User: A cysteine sits on a helix in this site, with glutamates close by and a strand alongside. The target is a putative Se/S carrier protein-like domain-containing protein from Lachnospiraceae, possibly just one domain of it, and the binder is an antibody Fv.

Target: MREKKEKLVVSFLTTTQAMAAEKYCQSNQIPGRLIPLPSEISAECGIAWCTGLEEEERICQVIQDGGIQATGIHRVYLYE

Starting design: VH: EVQLVESGGGLVQPGGSLRLSCAASGFTDKSTKSHWVRQAPGKGLEWVGLILLFISGTIYDPKFQDRATISADNSKNTAYLQMNSLRAEDTAVYYCARQTLNNPWYWGQGTLVTVSS VL: DIQMTQSPSSLSASVGDRVTITCRASRDISNYLNWYQQKPGKAPKVLIYYTDNLEEGVPSRFSGSGSGTDYTLTISSLQPEDFATYYCLQSYISPKTFGQGTKVEIK

This is the structural model for those sequences.
Amino acid sequence: MREKKEKLVVSFLTTTQAMAAEKYCQSNQIPGRLIPLPSEISAECGIAWCTGLEEEERICQVIQDGGIQATGIHRVYLYE
Amino acid sequence: EVQLVESGGGLVQPGGSLRLSCAASGFTDKSTKSHWVRQAPGKGLEWVGLILLFISGTIYDPKFQDRATISADNSKNTAYLQMNSLRAEDTAVYYCARQTLNNPWYWGQGTLVTVSS
Amino acid sequence: DIQMTQSPSSLSASVGDRVTITCRASRDISNYLNWYQQKPGKAPKVLIYYTDNLEEGVPSRFSGSGSGTDYTLTISSLQPEDFATYYCLQSYISPKTFGQGTKVEIK
Repeated sequence: MREKKEKLVVSFLTTTQAMAAEKYCQSNQIPGRLIPLPSEISAECGIAWCTGLEEEERICQVIQDGGIQATGIHRVYLYE
Repeated sequence: EVQLVESGGGLVQPGGSLRLSCAASGFTDKSTKSHWVRQAPGKGLEWVGLILLFISGTIYDPKFQDRATISADNSKNTAYLQMNSLRAEDTAVYYCARQTLNNPWYWGQGTLVTVSS
Repeated sequence: DIQMTQSPSSLSASVGDRVTITCRASRDISNYLNWYQQKPGKAPKVLIYYTDNLEEGVPSRFSGSGSGTDYTLTISSLQPEDFATYYCLQSYISPKTFGQGTKVEIK
């Protein structure tokens, strides 16, 4: 049985920025994965970083320290 | 010296709107978030929402999500709270707070919003 | 949402007493717990951040401890100027949530 869980999703200006965010998160041991940009956020195609709600502070640090051009942060219900 | 100054409070009729400003100065550490918190007379503190200052992303308490909007103008080092459809129970002192890299929140003095006919 | 249960709701103590205020979170908040002091008519001021870090300028009689779901603010020797209401805040997961406050009165 699969349940939707509330996740923290970061959207990015470009695919290159999404890949940079993934690399920084991996380097900082922040769990997560790249996903297609959820339709709840935008009808546009794109890539987002999906992580747990508890990673909010660490994600903010990564985006700020890495100079990553994120376009938003969202709480979205997604399947694990 | 860090300083946060809220403005825009006052008397508002039920059904009206508020638009509050929070001007920041003196911060030497990186600010990560600006928060809005309110306190009804004689009551505790209630978190309204935040904005991530470096990307303008917002998160709200679900109680306010349909009628609150938080924004920021980084060139003016100022955050804003807009709330619509005000009711008497929205009467409160509204504080802004700025969160820095080391995770403490620094607060402004607050601005009183009174919702009354 | 994470609920924060603060106790006691109020207390009376004498100058020089050791005062302990606790906050219990409804789930693990990984030390993302701050303590604030609020005097009547004034904005809250940070005392302790991230469980046990004393803010610059705050007297050393204030200290914080805890982990997981249980956190404590201690005032080792209560002074007259410590009459105030104290709040805990979890900053781990949005929405951020406060304890209901503890009013400290000096006998």

How should I read the trials?

Advisor: Every structure and outcome is a model's prediction, not a measurement. Each trial is compared with the reference, the best design so far. Numbering runs sequentially along each chain, not by an antibody scheme.

User: Heavy-chain L101 in CDR-H3 rests on target Q61. What does L101->Q do?

Advisor: It is predicted to bind better and becomes the reference. The glutamine only grazes Q61, so contacts don't explain the gain.

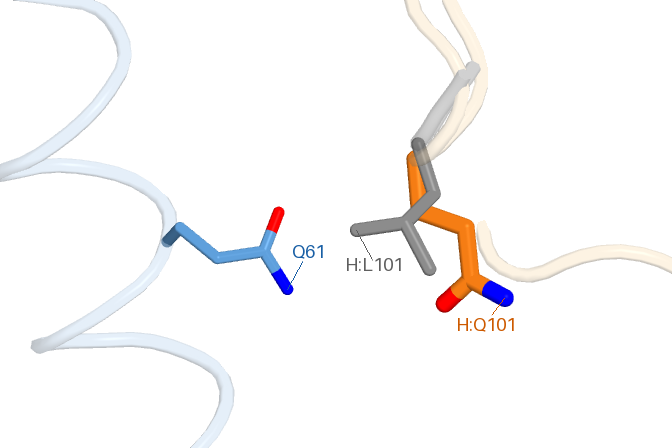
Heavy-chain L101->Q by target Q61, with the old side chain gray, the new one orange and target residues blue. Dashes in these pictures mark polar contacts in a single prediction; only those that persist from model to model count as bonds in the text.

User: Heavy-chain I55 in CDR-H2 lies against target A70 and G72. What about I55->L?

Advisor: Predicted affinity falls sharply. Leucine meets target I63 instead, and heavy-chain S31 loses its backbone hydrogen bond to target Q64, though light-chain D1 gains a salt bridge to target R75. Being hydrophobic is apparently not enough here; shape matters.

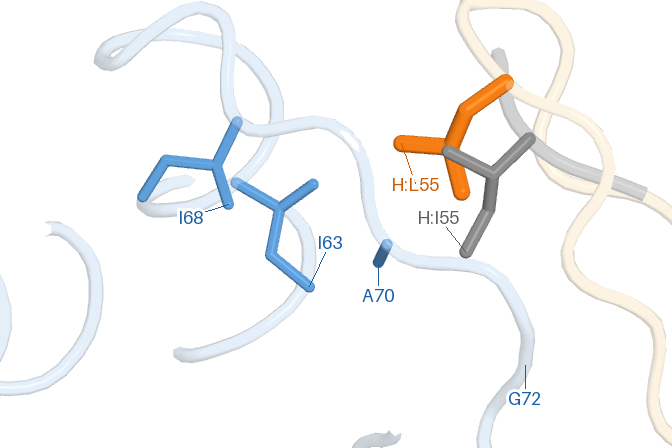
Heavy-chain I55->L with target I63, I68, A70 and G72.

User: And heavy-chain I55->T, against the same A70 and G72?

Advisor: The predicted effect is strongly negative, with no reliable placement of the binder. Threonine branches like isoleucine but is shorter and polar, so it probably covers these small residues poorly.

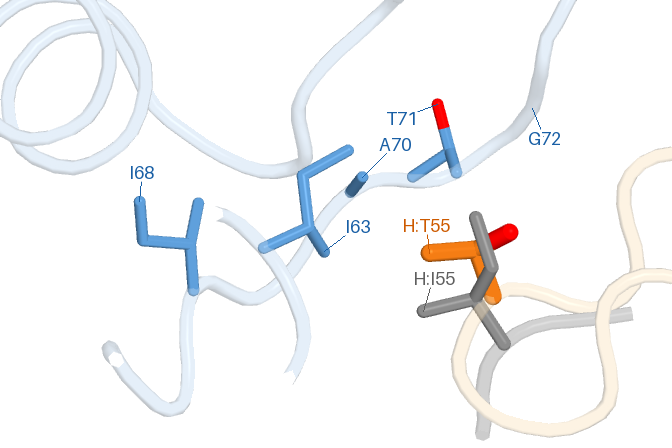
Heavy-chain I55->T laid onto the earlier pose, with target I63, A70 and G72.

User: Heavy-chain L52 in CDR-H2 touches target C60 and I73. How does L52->I fare?

Advisor: Predicted affinity is essentially unchanged, so the reference stays. Isoleucine keeps both contacts, and heavy-chain I55 also reaches I73. Either nonpolar shape seems to fit.

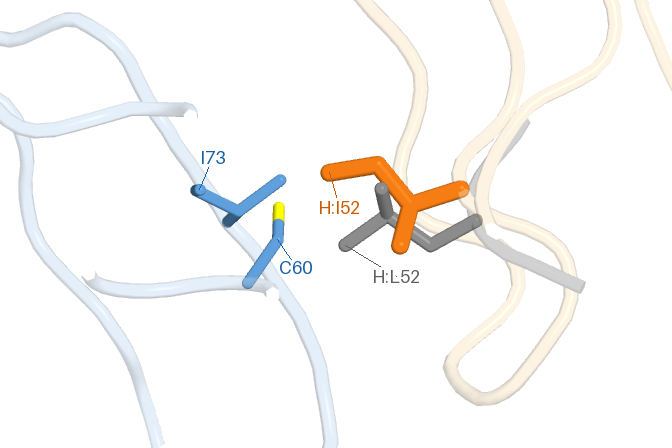
Heavy-chain L52->I with target C60 and I73.

User: Light-chain S94 in CDR-L3 hydrogen-bonds to target E56 and, through its backbone, to E56 and R75. What happens with S94->R?

Advisor: It is predicted to bind worse. The pose changes, and arginine forms a salt bridge with E56 and keeps the backbone bond to R75, but brings its positive charge near R75's. Repulsion and the loss of serine's compact bonding may outweigh the bridge.

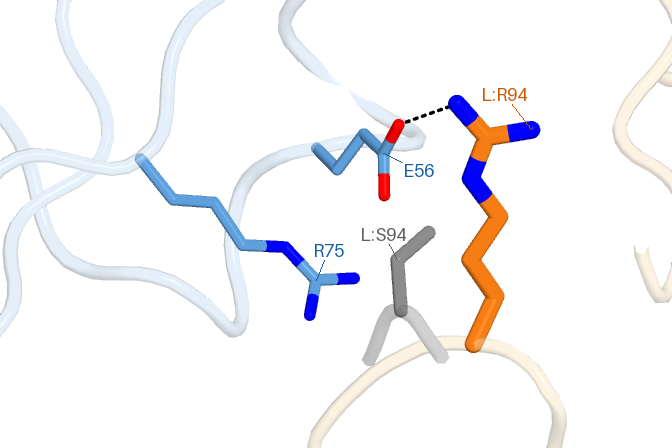
Light-chain S94->R with target E56 and R75.

User: Light-chain P95 just brushes target R75. What about P95->D?

Advisor: It is far less likely to bind, by the model, which cannot settle on a pose. Proline may matter for holding the loop's shape, something an opposite charge near R75 would not replace.

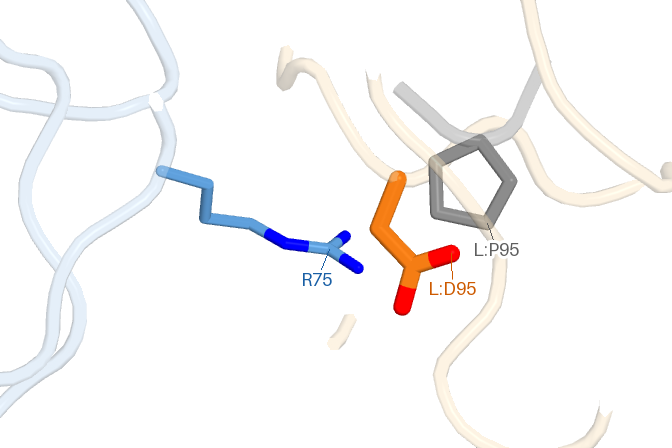
Light-chain P95->D with target R75.

User: In the reference, heavy-chain I59 in CDR-H2 contacts target I73. How does I59->K do?

Advisor: Predicted affinity drops steeply, and the placement becomes uncertain. Lysine likely spoils a nonpolar contact while adding positive charge near target R75.

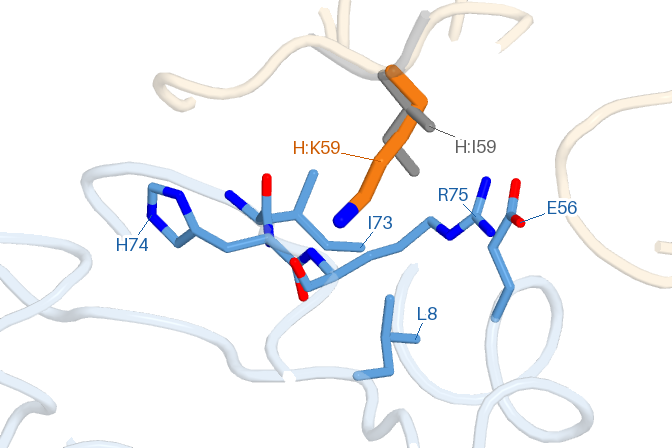
Heavy-chain I59->K laid onto the earlier pose, with target E56, I73 and R75.

User: Back to heavy-chain L52, on target C60 and I73. What does L52->D do?

Advisor: It is far inferior by the score, with no dependable pose. Burying a carboxylate against these nonpolar residues is probably costly.

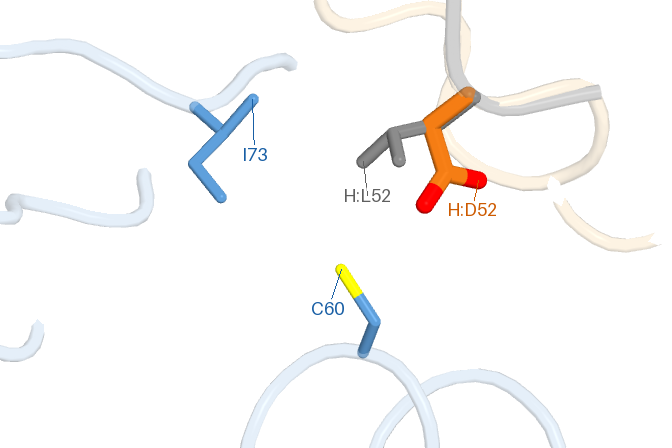
Heavy-chain L52->D laid onto the earlier pose, with target C60 and I73.

User: Heavy-chain S56 in CDR-H2 has no lasting contact with the target. What about S56->P?

Advisor: Predicted affinity rises, and this becomes the reference. Proline sits on target G72, and its backbone hydrogen-bonds to that of target I73. Heavy-chain I55 takes over from heavy-chain I59 in touching I73, while light-chain S94 loses its backbone bond to target E56. The ring may hold the loop in a shape that pairs with the strand.

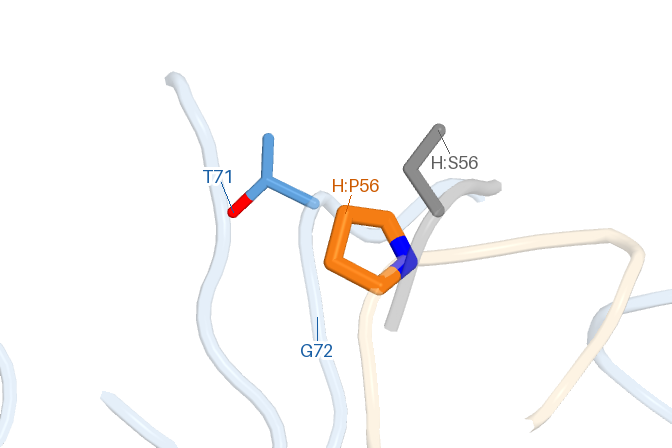
Heavy-chain S56->P with target T71 and G72.

User: Heavy-chain F54 in CDR-H2 nestles against target C60, I63 and Q64. How does F54->Y fare?

Advisor: It is predicted to bind much worse. Tyrosine keeps those contacts and hydrogen-bonds to the C60 backbone, and light-chain S94 regains its backbone bond to target E56. But heavy-chain I55 and P56 leave target G72, and heavy-chain T32 loses a hydrogen bond to Q64. Accommodating the hydroxyl may pull the loop off the strand.

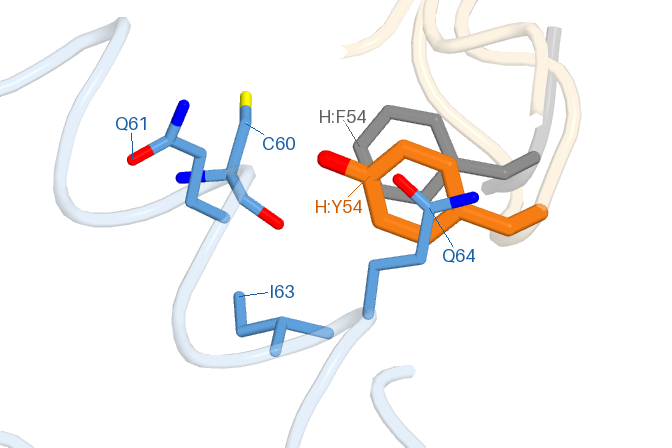
Heavy-chain F54->Y with target C60, Q61, I63 and Q64.

User: Light-chain S94 bonds to target E56 by its side chain and to R75 by its backbone. What about S94->T?

Advisor: The predicted effect is negative. Threonine keeps the backbone bond but turns its hydroxyl from E56 to R75, and heavy-chain T32 loses its bond to target Q64. As with arginine, serine's particular fit to E56 seems hard to replace.

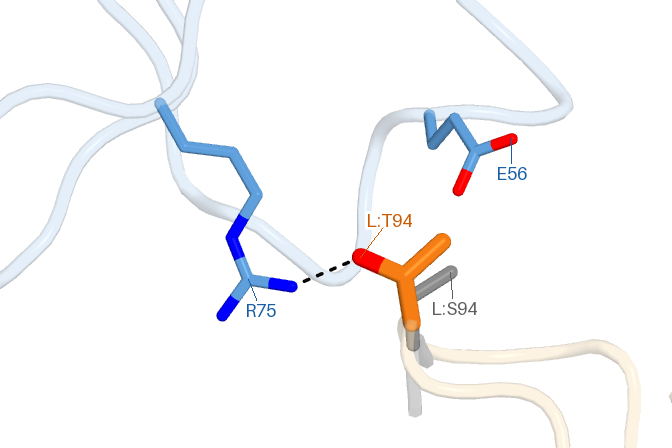
Light-chain S94->T with target E56 and R75.

User: Heavy-chain L52 now touches only target I73. What does L52->F do?

Advisor: This design is superior by the score and becomes the reference. The ring spans target E56, C60 and I73, and heavy-chain K33 settles against E56, though the heavy-chain T32 bond to target Q64 goes. A larger nonpolar side chain likely fills the space between helix and strand better.

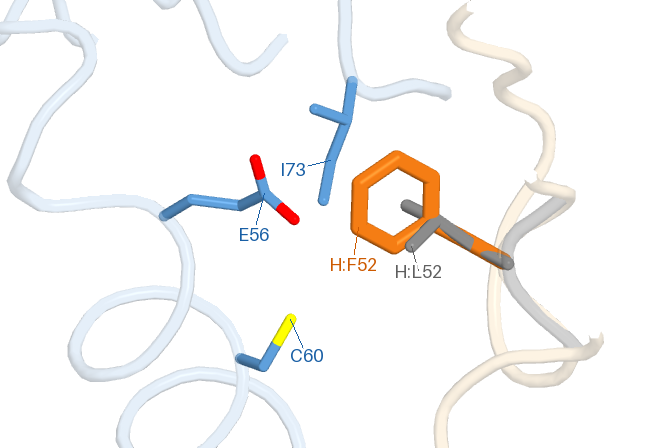
Heavy-chain L52->F with target E56, C60 and I73.

User: Light-chain S91 in CDR-L3 makes only glancing contact with target E57. And S91->Y?

Advisor: The predicted effect is neutral, so serine stays. Tyrosine lies against E57, but that extra contact apparently adds little.

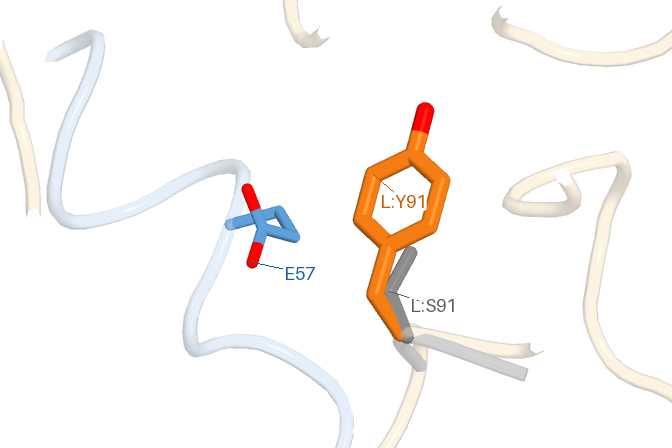
Light-chain S91->Y with target E57.

User: Heavy-chain I55 now covers target A70, G72 and I73. How does I55->T do in this reference?

Advisor: Predicted affinity again falls sharply. The pose shifts, taking threonine to target C60 and Q64. Heavy-chain K33 loses its salt bridge to target E56, and new contacts elsewhere do not compensate. Isoleucine's fit on the strand seems to keep the binder aligned.

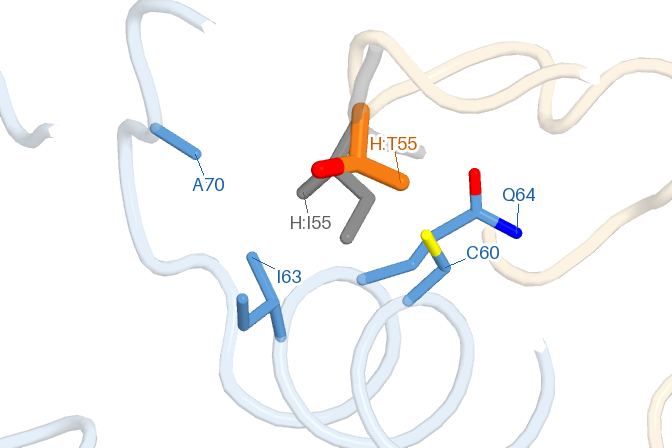
Heavy-chain I55->T with the old binder laid onto the new pose, showing target C60, I63, Q64 and A70.

User: Light-chain Y92 in CDR-L3 leans on target E54. What about Y92->R?

Advisor: It is about as likely to bind, by the model, and is not kept. Arginine also leans on E54 without forming a salt bridge, which may be why the charge brings no benefit.

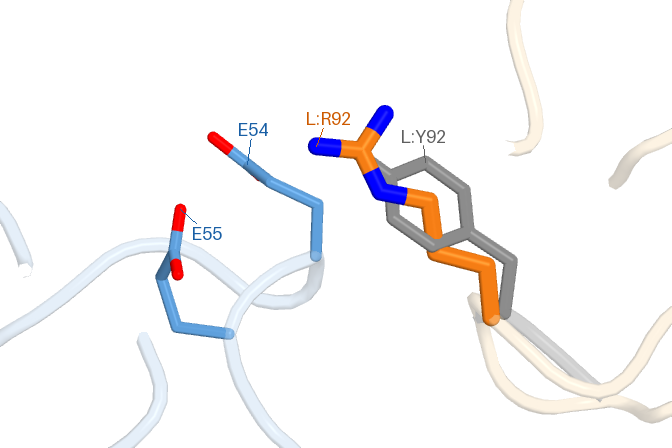
Light-chain Y92->R with target E54 and E55.

User: And light-chain Y92->V, at that same contact with target E54?

Advisor: Predicted affinity holds steady, and tyrosine stays. Valine touches E54 too, suggesting a position indifferent to size and charge.

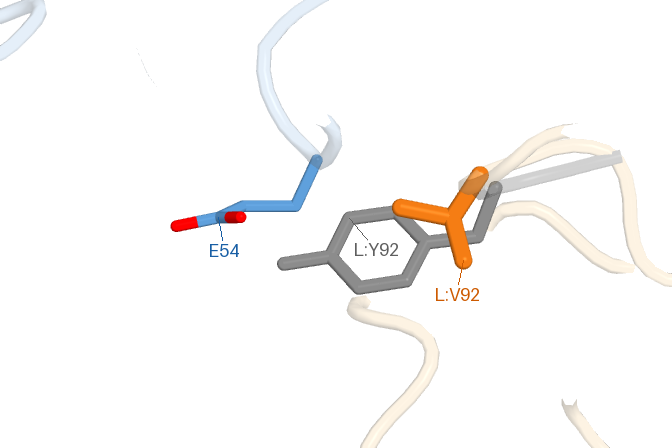
Light-chain Y92->V with target E54.

User: Heavy-chain F54 still sits on target C60, I63 and Q64. What does F54->G do?

Advisor: It is predicted to bind worse. Glycine makes no lasting contact, and light-chain K96 loses its salt bridge to target E57, although heavy-chain Q101 now rests on target Q61. The drop is smaller than with tyrosine in its trial, so an empty space may cost less than an ill-fitting ring.

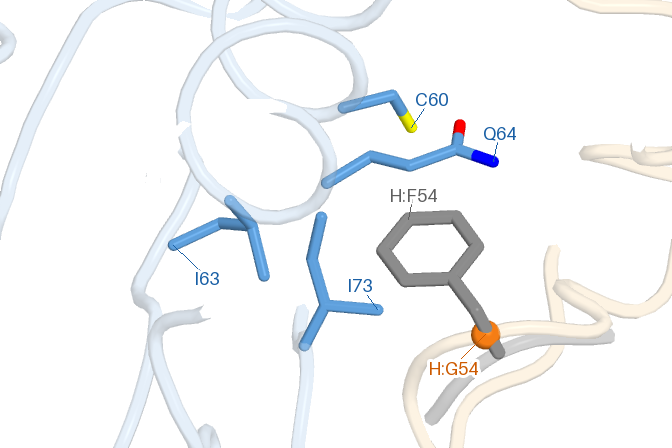
Heavy-chain F54->G with target C60, I63, Q64 and I73.

User: Which design comes out best overall?

Advisor: The one carrying heavy-chain L101->Q, S56->P and L52->F. It is predicted to bind far better than the start, with a confidently modelled interface.

Final design: VH: EVQLVESGGGLVQPGGSLRLSCAASGFTDKSTKSHWVRQAPGKGLEWVGLIFLFIPGTIYDPKFQDRATISADNSKNTAYLQMNSLRAEDTAVYYCARQTQNNPWYWGQGTLVTVSS VL: DIQMTQSPSSLSASVGDRVTITCRASRDISNYLNWYQQKPGKAPKVLIYYTDNLEEGVPSRFSGSGSGTDYTLTISSLQPEDFATYYCLQSYISPKTFGQGTKVEIK

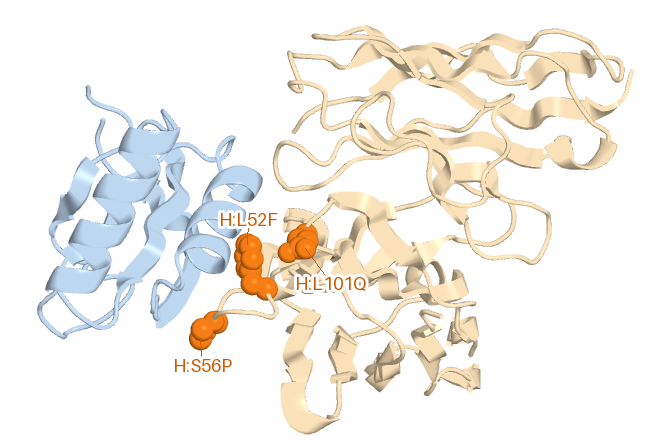
The final complex, target pale blue and binder pale orange, with side chains that differ from the start as orange spheres.

User: What does this target want from a binder?

Advisor: The predictions favor a closely fitted, nonpolar CDR-H2 over target C60, I63 and the stretch from A70 to I73. That means heavy-chain phenylalanines at 52 and 54, isoleucine at 55, proline at 56 for backbone pairing, and isoleucine at 59, which ends up against target R75.

Beside this patch, heavy-chain K33 and light-chain K96 form salt bridges with target E56 and E57, and heavy-chain Q99 hydrogen-bonds to E57, though no trial edits these. The predictions also favor light-chain S94 between target E56 and R75, light-chain P95 next to it, and glutamine over leucine at heavy-chain 101. Light-chain 91 and 92 tolerate the changes tried.

They disfavor aspartate at heavy-chain 52 or light-chain 95, lysine at heavy-chain 59, and removing the ring at heavy-chain 54. Even small changes can be costly in the model: a hydroxyl on that ring, leucine or threonine at heavy-chain 55, or an extra methyl at light-chain 94.